Nanobody design against a Thorarchaeota AsnC/Lrp ligand-binding domain

The target is an AsnC/Lrp transcription regulator ligand-binding domain-containing protein from a Thorarchaeota archaeon. Its site comprises a helix, the loop after it and a strand.

Target sequence: MIVVKIFLTIKVEPNYTDTVLSQLRSFKEVSQTCLVDRGCYDIIAIIDVESFEDYRVFSVDTLAKLSHLEDYTSFITLGV

Starting nanobody: QVQLQESGGGLVQAGGSLRLSCAASGIDISLARIAWYRQTPGKQRERIAIILRDGATEYVDSVKGRFTISRDDAKNTMYLQMNSLIPEDTAVYYCNLIEFGFIGPLKFWGRGTQVTVSS

Predicted complex (target, then binder):
Amino acid sequence: MIVVKIFLTIKVEPNYTDTVLSQLRSFKEVSQTCLVDRGCYDIIAIIDVESFEDYRVFSVDTLAKLSHLEDYTSFITLGV
Amino acid sequence: QVQLQESGGGLVQAGGSLRLSCAASGIDISLARIAWYRQTPGKQRERIAIILRDGATEYVDSVKGRFTISRDDAKNTMYLQMNSLIPEDTAVYYCNLIEFGFIGPLKFWGRGTQVTVSS
């Protein structure tokens, strides 16, 4: 079985980075997070799911609960 | 094509009430995060109220207890009930809709409606 890894770059409302980071770490789909000190985005997260449909559901249902998340972009890993 | 149409703005006396509406077409608001923003001249747009898909709401302190955001998913319309208005509430009010998705969020804005509170 192939685990699908989605690489998220995330922009957060100013002063809420720790809040959003904590929320992201609470989701079982989120396997890794790190803070980024570059100006384009604030958090990088790795999402591990069993299918692209599971990631789509995660983005629509779970990411949508993060009221201080301003933006995100997904990158799909190729191969494996 | 997604369109957002605001209504309900205007002139009101301090202490009065207004209800703003934002009718959406081309998108199902039940799947979206919805917010109201306002902007005074010379300042950046600020988010004053947000309502999530599950109905959870958040407000900035300056409007908490006075303003209520709501959604009517059957009418594809969102609302901002504004009570106990003060002159500092004078601004252009914008509805904002964010559709979450695979690649990233899609963000939509209304044209804005003027609210003016006289003393």

Numbering is sequential along each chain. All structures and changes in binding are computed, not measured. Each trial puts mutations into the template, the best nanobody so far, and is compared with it.

Trial 1 puts tyrosine in place of Pro105, a CDR3 residue lying against the target's Asp71 and Tyr72. The variant is expected to be a much weaker binder and is dropped. No reliable complex emerges, perhaps because the large ring cannot fit beside the strand.

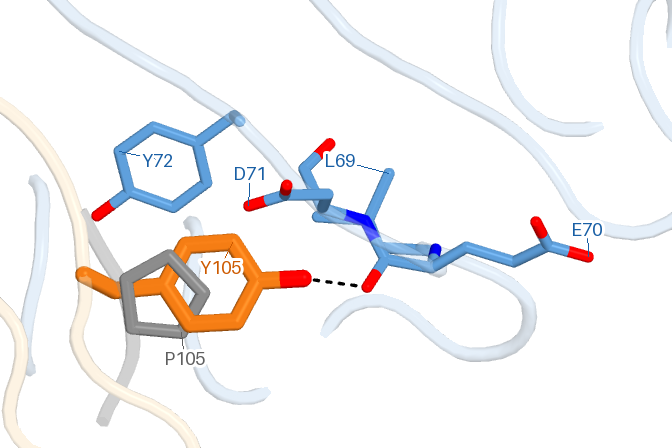
Tyrosine in place of Pro105 beside target Asp71 and Tyr72, with the old side chain gray, the new one orange and target residues blue. Dashes in these pictures mark polar contacts in a single prediction; some don't hold up in repeat predictions, and the text doesn't count them.

Trial 2 has glycine in place of Arg53 in CDR2. The arginine forms a salt bridge with target Asp61 and a hydrogen bond to the backbone of target Val60. A weaker binder is expected, so the template stands. The binding position becomes uncertain, plausibly because glycine has no side chain to grip the helix.

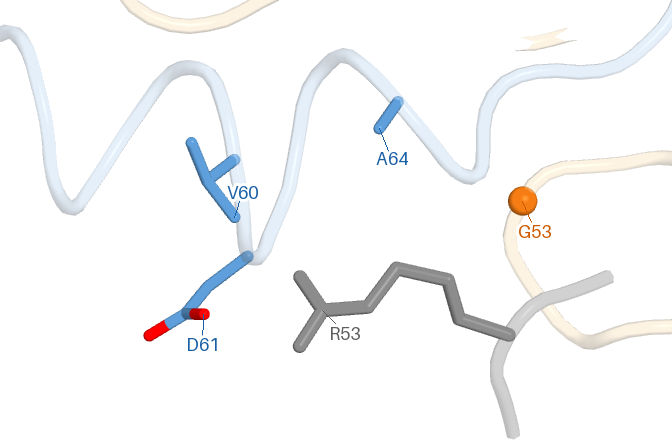
Glycine in place of Arg53 near target Val60 and Asp61.

Trial 3 tests methionine in place of Phe102 in CDR3, whose ring rests against the target's Phe52, Tyr55, Arg56 and Ile76. This is expected to be a stronger binder and becomes the template. Methionine keeps those contacts except Ile76, along with backbone hydrogen bonds to target Tyr55 and Ser74. The contacts do not explain the gain, though a flexible hydrophobic chain may fit more comfortably.

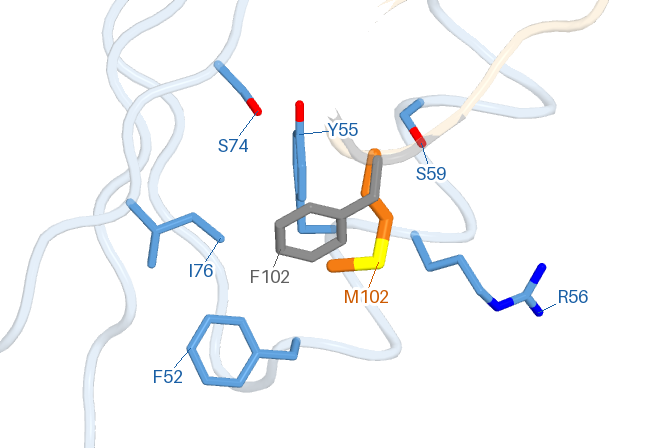
Methionine in place of Phe102 among target Phe52, Tyr55, Arg56 and Ile76.

Trial 4 combines serine in place of Arg33 in CDR1, threonine in place of Gly101, glutamate in place of Ile103 and leucine in place of Pro105. Arg33 hydrogen-bonds to the target loop's backbone, Gly101 to target Ser59 and Tyr72, and Ile103 to target Ser74, while Pro105 meets the strand. The combination is expected to be a stronger binder and is kept whole. Leu105 spreads across target Leu69 through Tyr72, which may outweigh the lost bonds to the loop and Ser59, but no mutation can be credited alone.

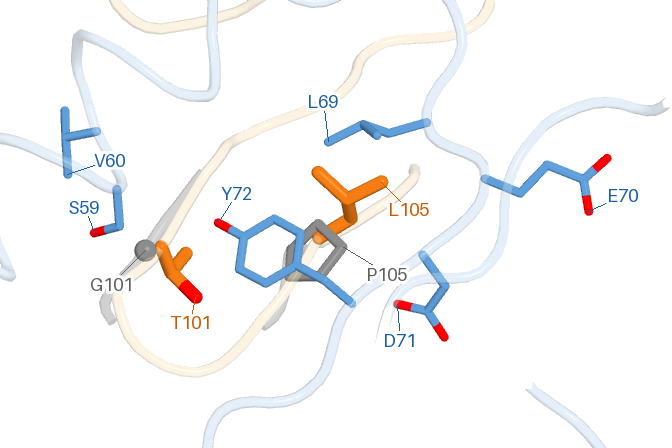
Leucine in place of Pro105 and threonine in place of Gly101, with target Ser59 and Leu69 through Tyr72.

Trial 5 puts lysine in place of Ile98, a CDR3 residue with no lasting target contact. The prediction is a stronger binder, and Lys98 joins the template. It only grazes target Leu69, which Leu105 now leaves. However, the nanobody's Phe100 reaches target Val60 and its Lys107 forms a salt bridge with target Asp71, so the benefit may be indirect.

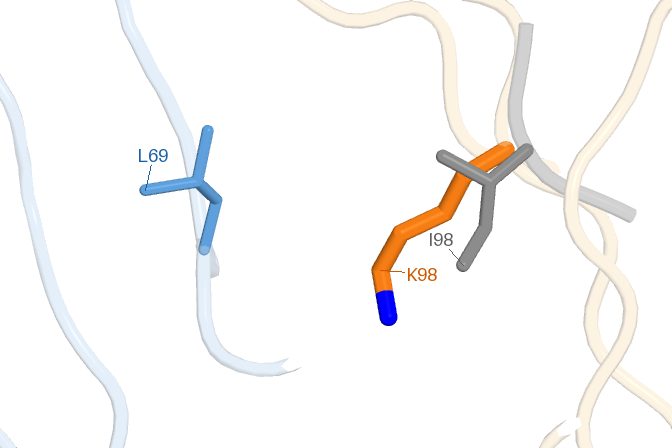
Lysine in place of Ile98 near target Leu69.

Trial 6 tries aspartate in place of Arg53, the partner of target Val60 and Asp61. It is expected to be a weaker binder and is set aside. Aspartate makes neither of arginine's bonds, and the nanobody's Phe100 loses target Val60. A short acidic side chain probably suits the neighborhood of the target's Asp61 poorly.

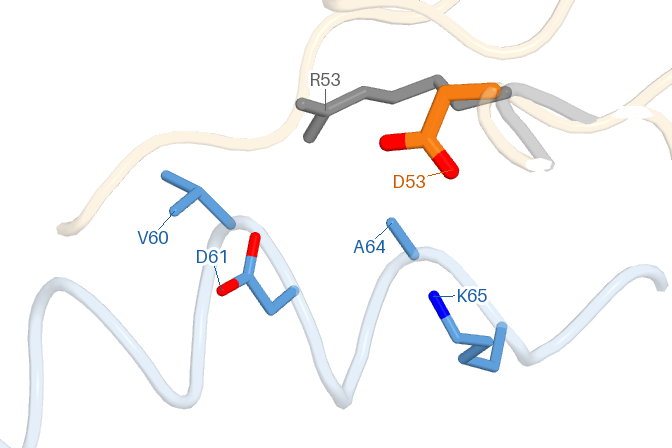
Aspartate in place of Arg53 near target Val60, Asp61 and Ala64.

Trial 7 restores isoleucine in place of Glu103, which pairs backbone to backbone with target Ser74. Predicted binding is about the same, and glutamate stays. Isoleucine keeps the pairing and adds a further backbone bond to that serine, suggesting that the main chain does the work here.

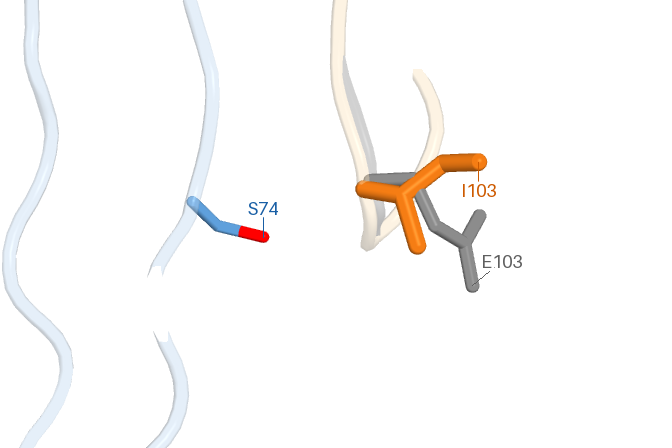
Isoleucine in place of Glu103 beside target Ser74.

Trial 8 brings glutamate in place of Arg53, phenylalanine in place of Thr101, leucine in place of Glu103 and glutamine in place of Gly104. Arg53 holds the target helix, while the others bond through their backbones to target Tyr72 or Ser74. A much weaker binder is expected, and all are discarded. The complex cannot be modelled reliably. Charge reversal at 53 is a likely contributor, and bulk at 101 may be another.

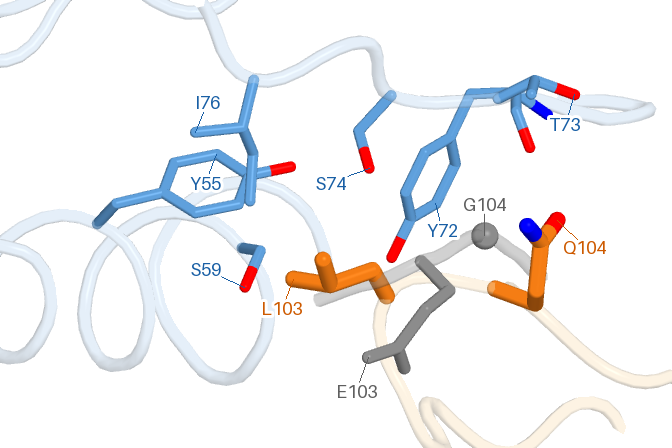
Leucine in place of Glu103 and glutamine in place of Gly104, overlaid on the template's pose near target Tyr72 through Ser74.

Trial 9 uses glycine in place of Thr101, phenylalanine in place of Met102, arginine in place of Gly104 and proline in place of Leu105. Met102 lies against target Tyr55 and Arg56, and the others contact target Tyr72. The result is expected to be a much weaker binder, leaving the template unchanged. Contacts with target Ser59 and Ile76 return, but Arg104 lacks glycine's bond to target Tyr72, and the nanobody's Lys107 lets go of target Glu70. Undoing earlier accepted mutations may account for the loss.

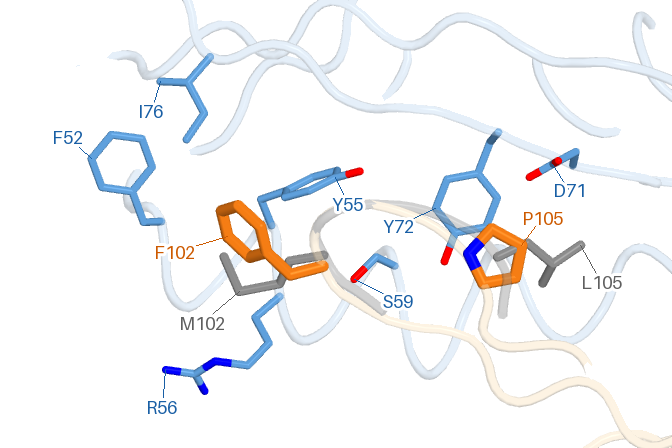
Phenylalanine in place of Met102 and proline in place of Leu105, with target Tyr55, Arg56, Asp71 and Tyr72.

Trial 10 has isoleucine in place of Leu52, histidine in place of Arg53, tyrosine in place of Met102 and lysine in place of Leu105. Leu52 touches target Lys65 and Ser67, Arg53 and Met102 meet the helix, and Leu105 covers target Asp71 and Tyr72. This set is expected to make a much weaker binder and is rejected. Tyr102 adds contacts and Lys105 bonds to the target backbone, but His53 loses the salt bridge, and the nanobody's Ile50 and Ile52 miss target Ser67. The loosened CDR2 may be responsible.

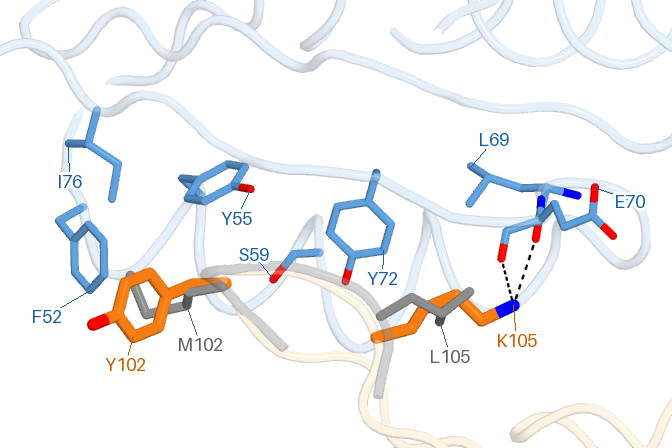
Tyrosine in place of Met102 and lysine in place of Leu105, with target Phe52, Tyr55, Glu70 and Tyr72.

Trial 11 introduces glutamine in place of Ser33, arginine in place of Gly104, isoleucine in place of Leu106 and histidine in place of Lys107. Ser33 skims target Ala64, Gly104 bonds to target Tyr72, Leu106 has no stable contact, and Lys107 engages target Glu70 and Asp71. A stronger binder is expected, and this becomes the template. Gln33 reaches the backbone of target Ala64 and Leu66, while the nanobody's Leu105 extends over target Leu69 and Glu70 and pairs with the Tyr72 backbone. These gains may offset the lost bond at 104 and salt bridge at 107, though the mutations' effects cannot be separated.

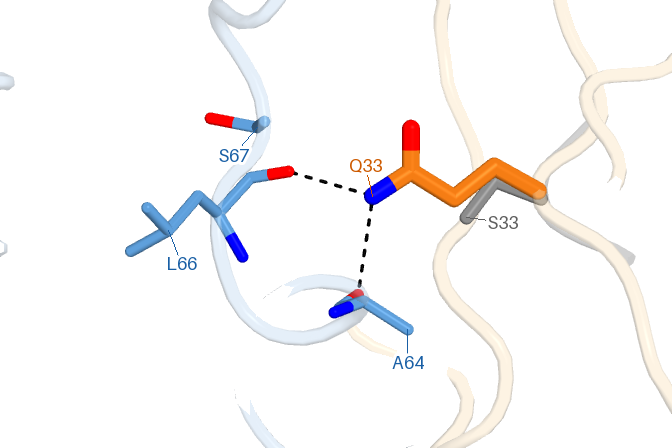
Glutamine in place of Ser33 beside target Ala64, Leu66 and Ser67.

Trial 12 combines tyrosine in place of Arg53, asparagine in place of Glu58, leucine in place of Phe100 and tyrosine in place of Arg104. Arg53 bridges to target Asp61, Glu58 in CDR2 bonds to target Ser67 and His68, Phe100 nestles between helix and strand, and Arg104 brushes the strand. The variant is expected to be a much weaker binder and goes no further. It finds no dependable position, probably because several anchors change together.

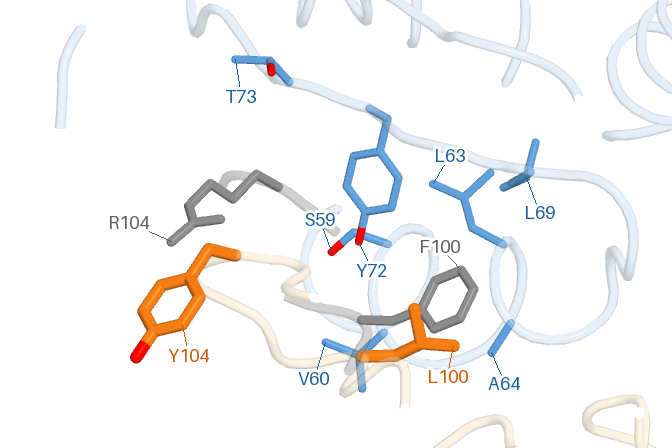
Leucine in place of Phe100 and tyrosine in place of Arg104, overlaid on the template's pose near target Val60, Leu63 and Tyr72.

Trial 13 puts tyrosine in place of Leu105, which spans target Leu69 through Tyr72. The expectation is a much weaker binder, so leucine remains. As in trial 1, no trustworthy complex forms, suggesting room for proline or leucine but not this aromatic ring.

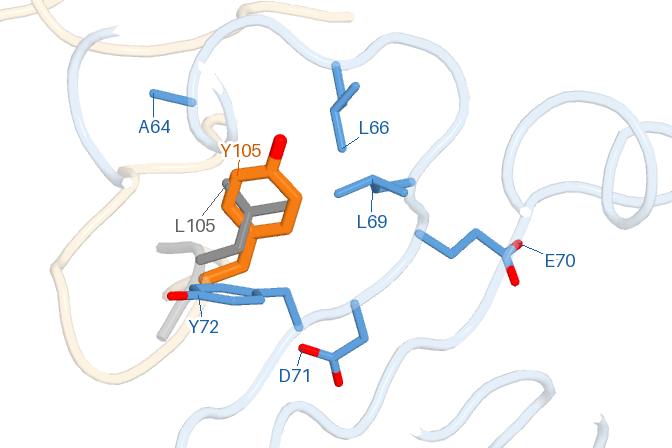
Tyrosine in place of Leu105 near target Leu69 through Tyr72.

Trial 14 isolates leucine in place of Phe100, which touches the target's Val60, Leu63, Ala64 and Tyr72. It is expected to be a much weaker binder and is not kept. Leucine falls short of Val60, and the nanobody's Glu58 loses target His68. The smaller side chain probably underfills this hydrophobic patch.

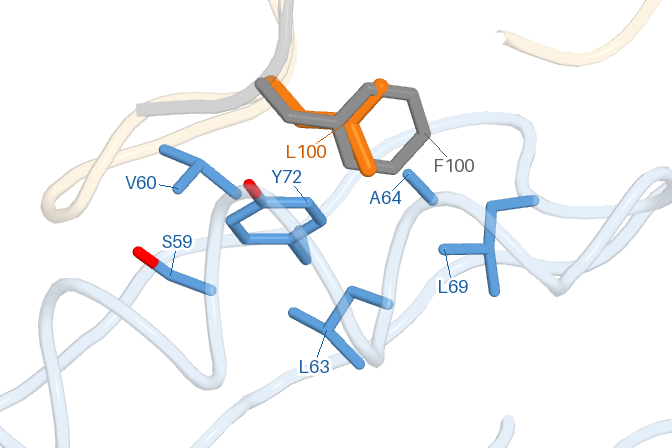
Leucine in place of Phe100 among target Val60, Leu63, Ala64 and Tyr72.

Trial 15 tests tyrosine in place of Glu103, the backbone partner of target Ser74. Little change in binding is expected, and the template holds. The pairing survives and the ring reaches target Ile76 without evident benefit, again pointing to a main-chain role.

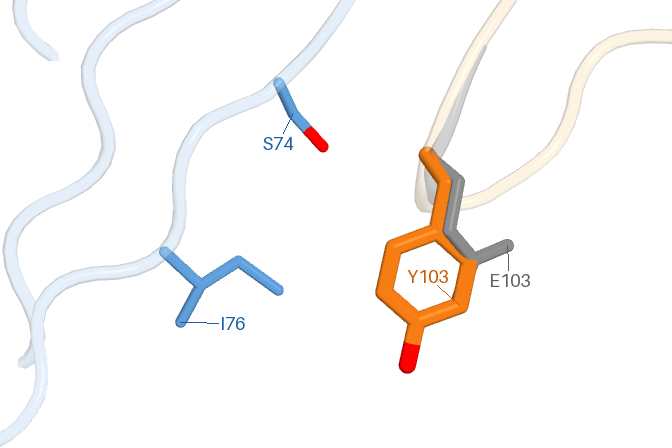
Tyrosine in place of Glu103 near target Ser74 and Ile76.

Trial 16 has glutamate in place of Arg104, which lightly contacts target Tyr72 and Thr73. The variant is expected to bind about as well, so arginine stays. Glu104 makes a backbone bond to target Tyr72, but charge seems to matter little here.

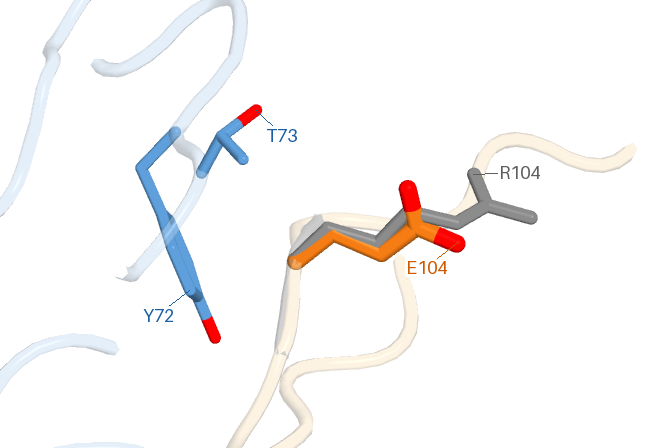
Glutamate in place of Arg104 beside target Tyr72 and Thr73.

Trial 17 puts histidine in place of Thr101, whose backbone bonds to target Tyr72. This is expected to be a weaker binder and is dropped. The bond persists, but the nanobody's Phe100 loses target Val60, so the larger side chain may displace its neighbor.

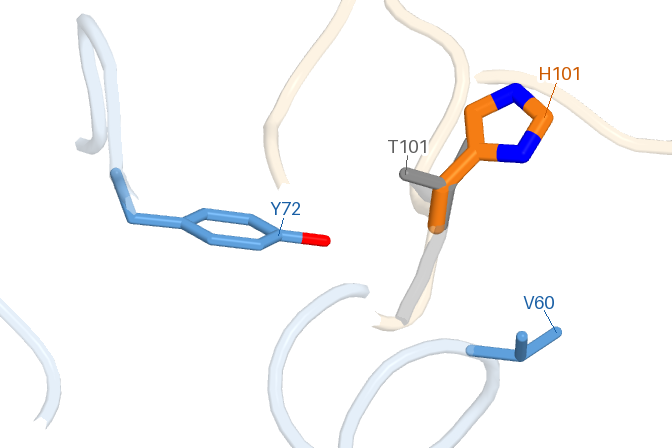
Histidine in place of Thr101 near target Val60 and Tyr72.

The best design is the template from trial 11. It has a confidently modelled interface and is expected to be a much stronger binder than the starting nanobody.

Final nanobody: QVQLQESGGGLVQAGGSLRLSCAASGIDISLAQIAWYRQTPGKQRERIAIILRDGATEYVDSVKGRFTISRDDAKNTMYLQMNSLIPEDTAVYYCNLKEFTMERLIHFWGRGTQVTVSS

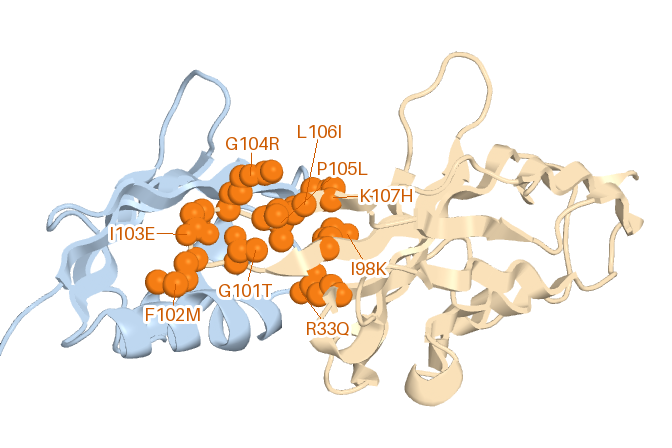
The final complex, with the target pale blue, the nanobody pale orange and side chains that differ from the start as orange spheres.

Against this target, the predictions favor a nanobody with arginine at 53 to pair with the helix's Asp61, phenylalanine at 100 to fill the patch between helix and strand, and flexible, hydrophobic methionine at 102. Lysine at 98 appears to help indirectly. Leucine at 105 along the strand and glutamine at 33 against the target backbone also feature, although each arrives with other mutations. The nanobody's Arg47, Ile50, Leu52 and Glu58 hold the target loop around Ser67, but none is tested alone.

Positions 103 and 104 tolerate quite different side chains, with backbone pairing to target Ser74 preserved at 103. The predictions argue against replacing Arg53, shrinking Phe100 to leucine, putting a ring at 101 or putting tyrosine at 105.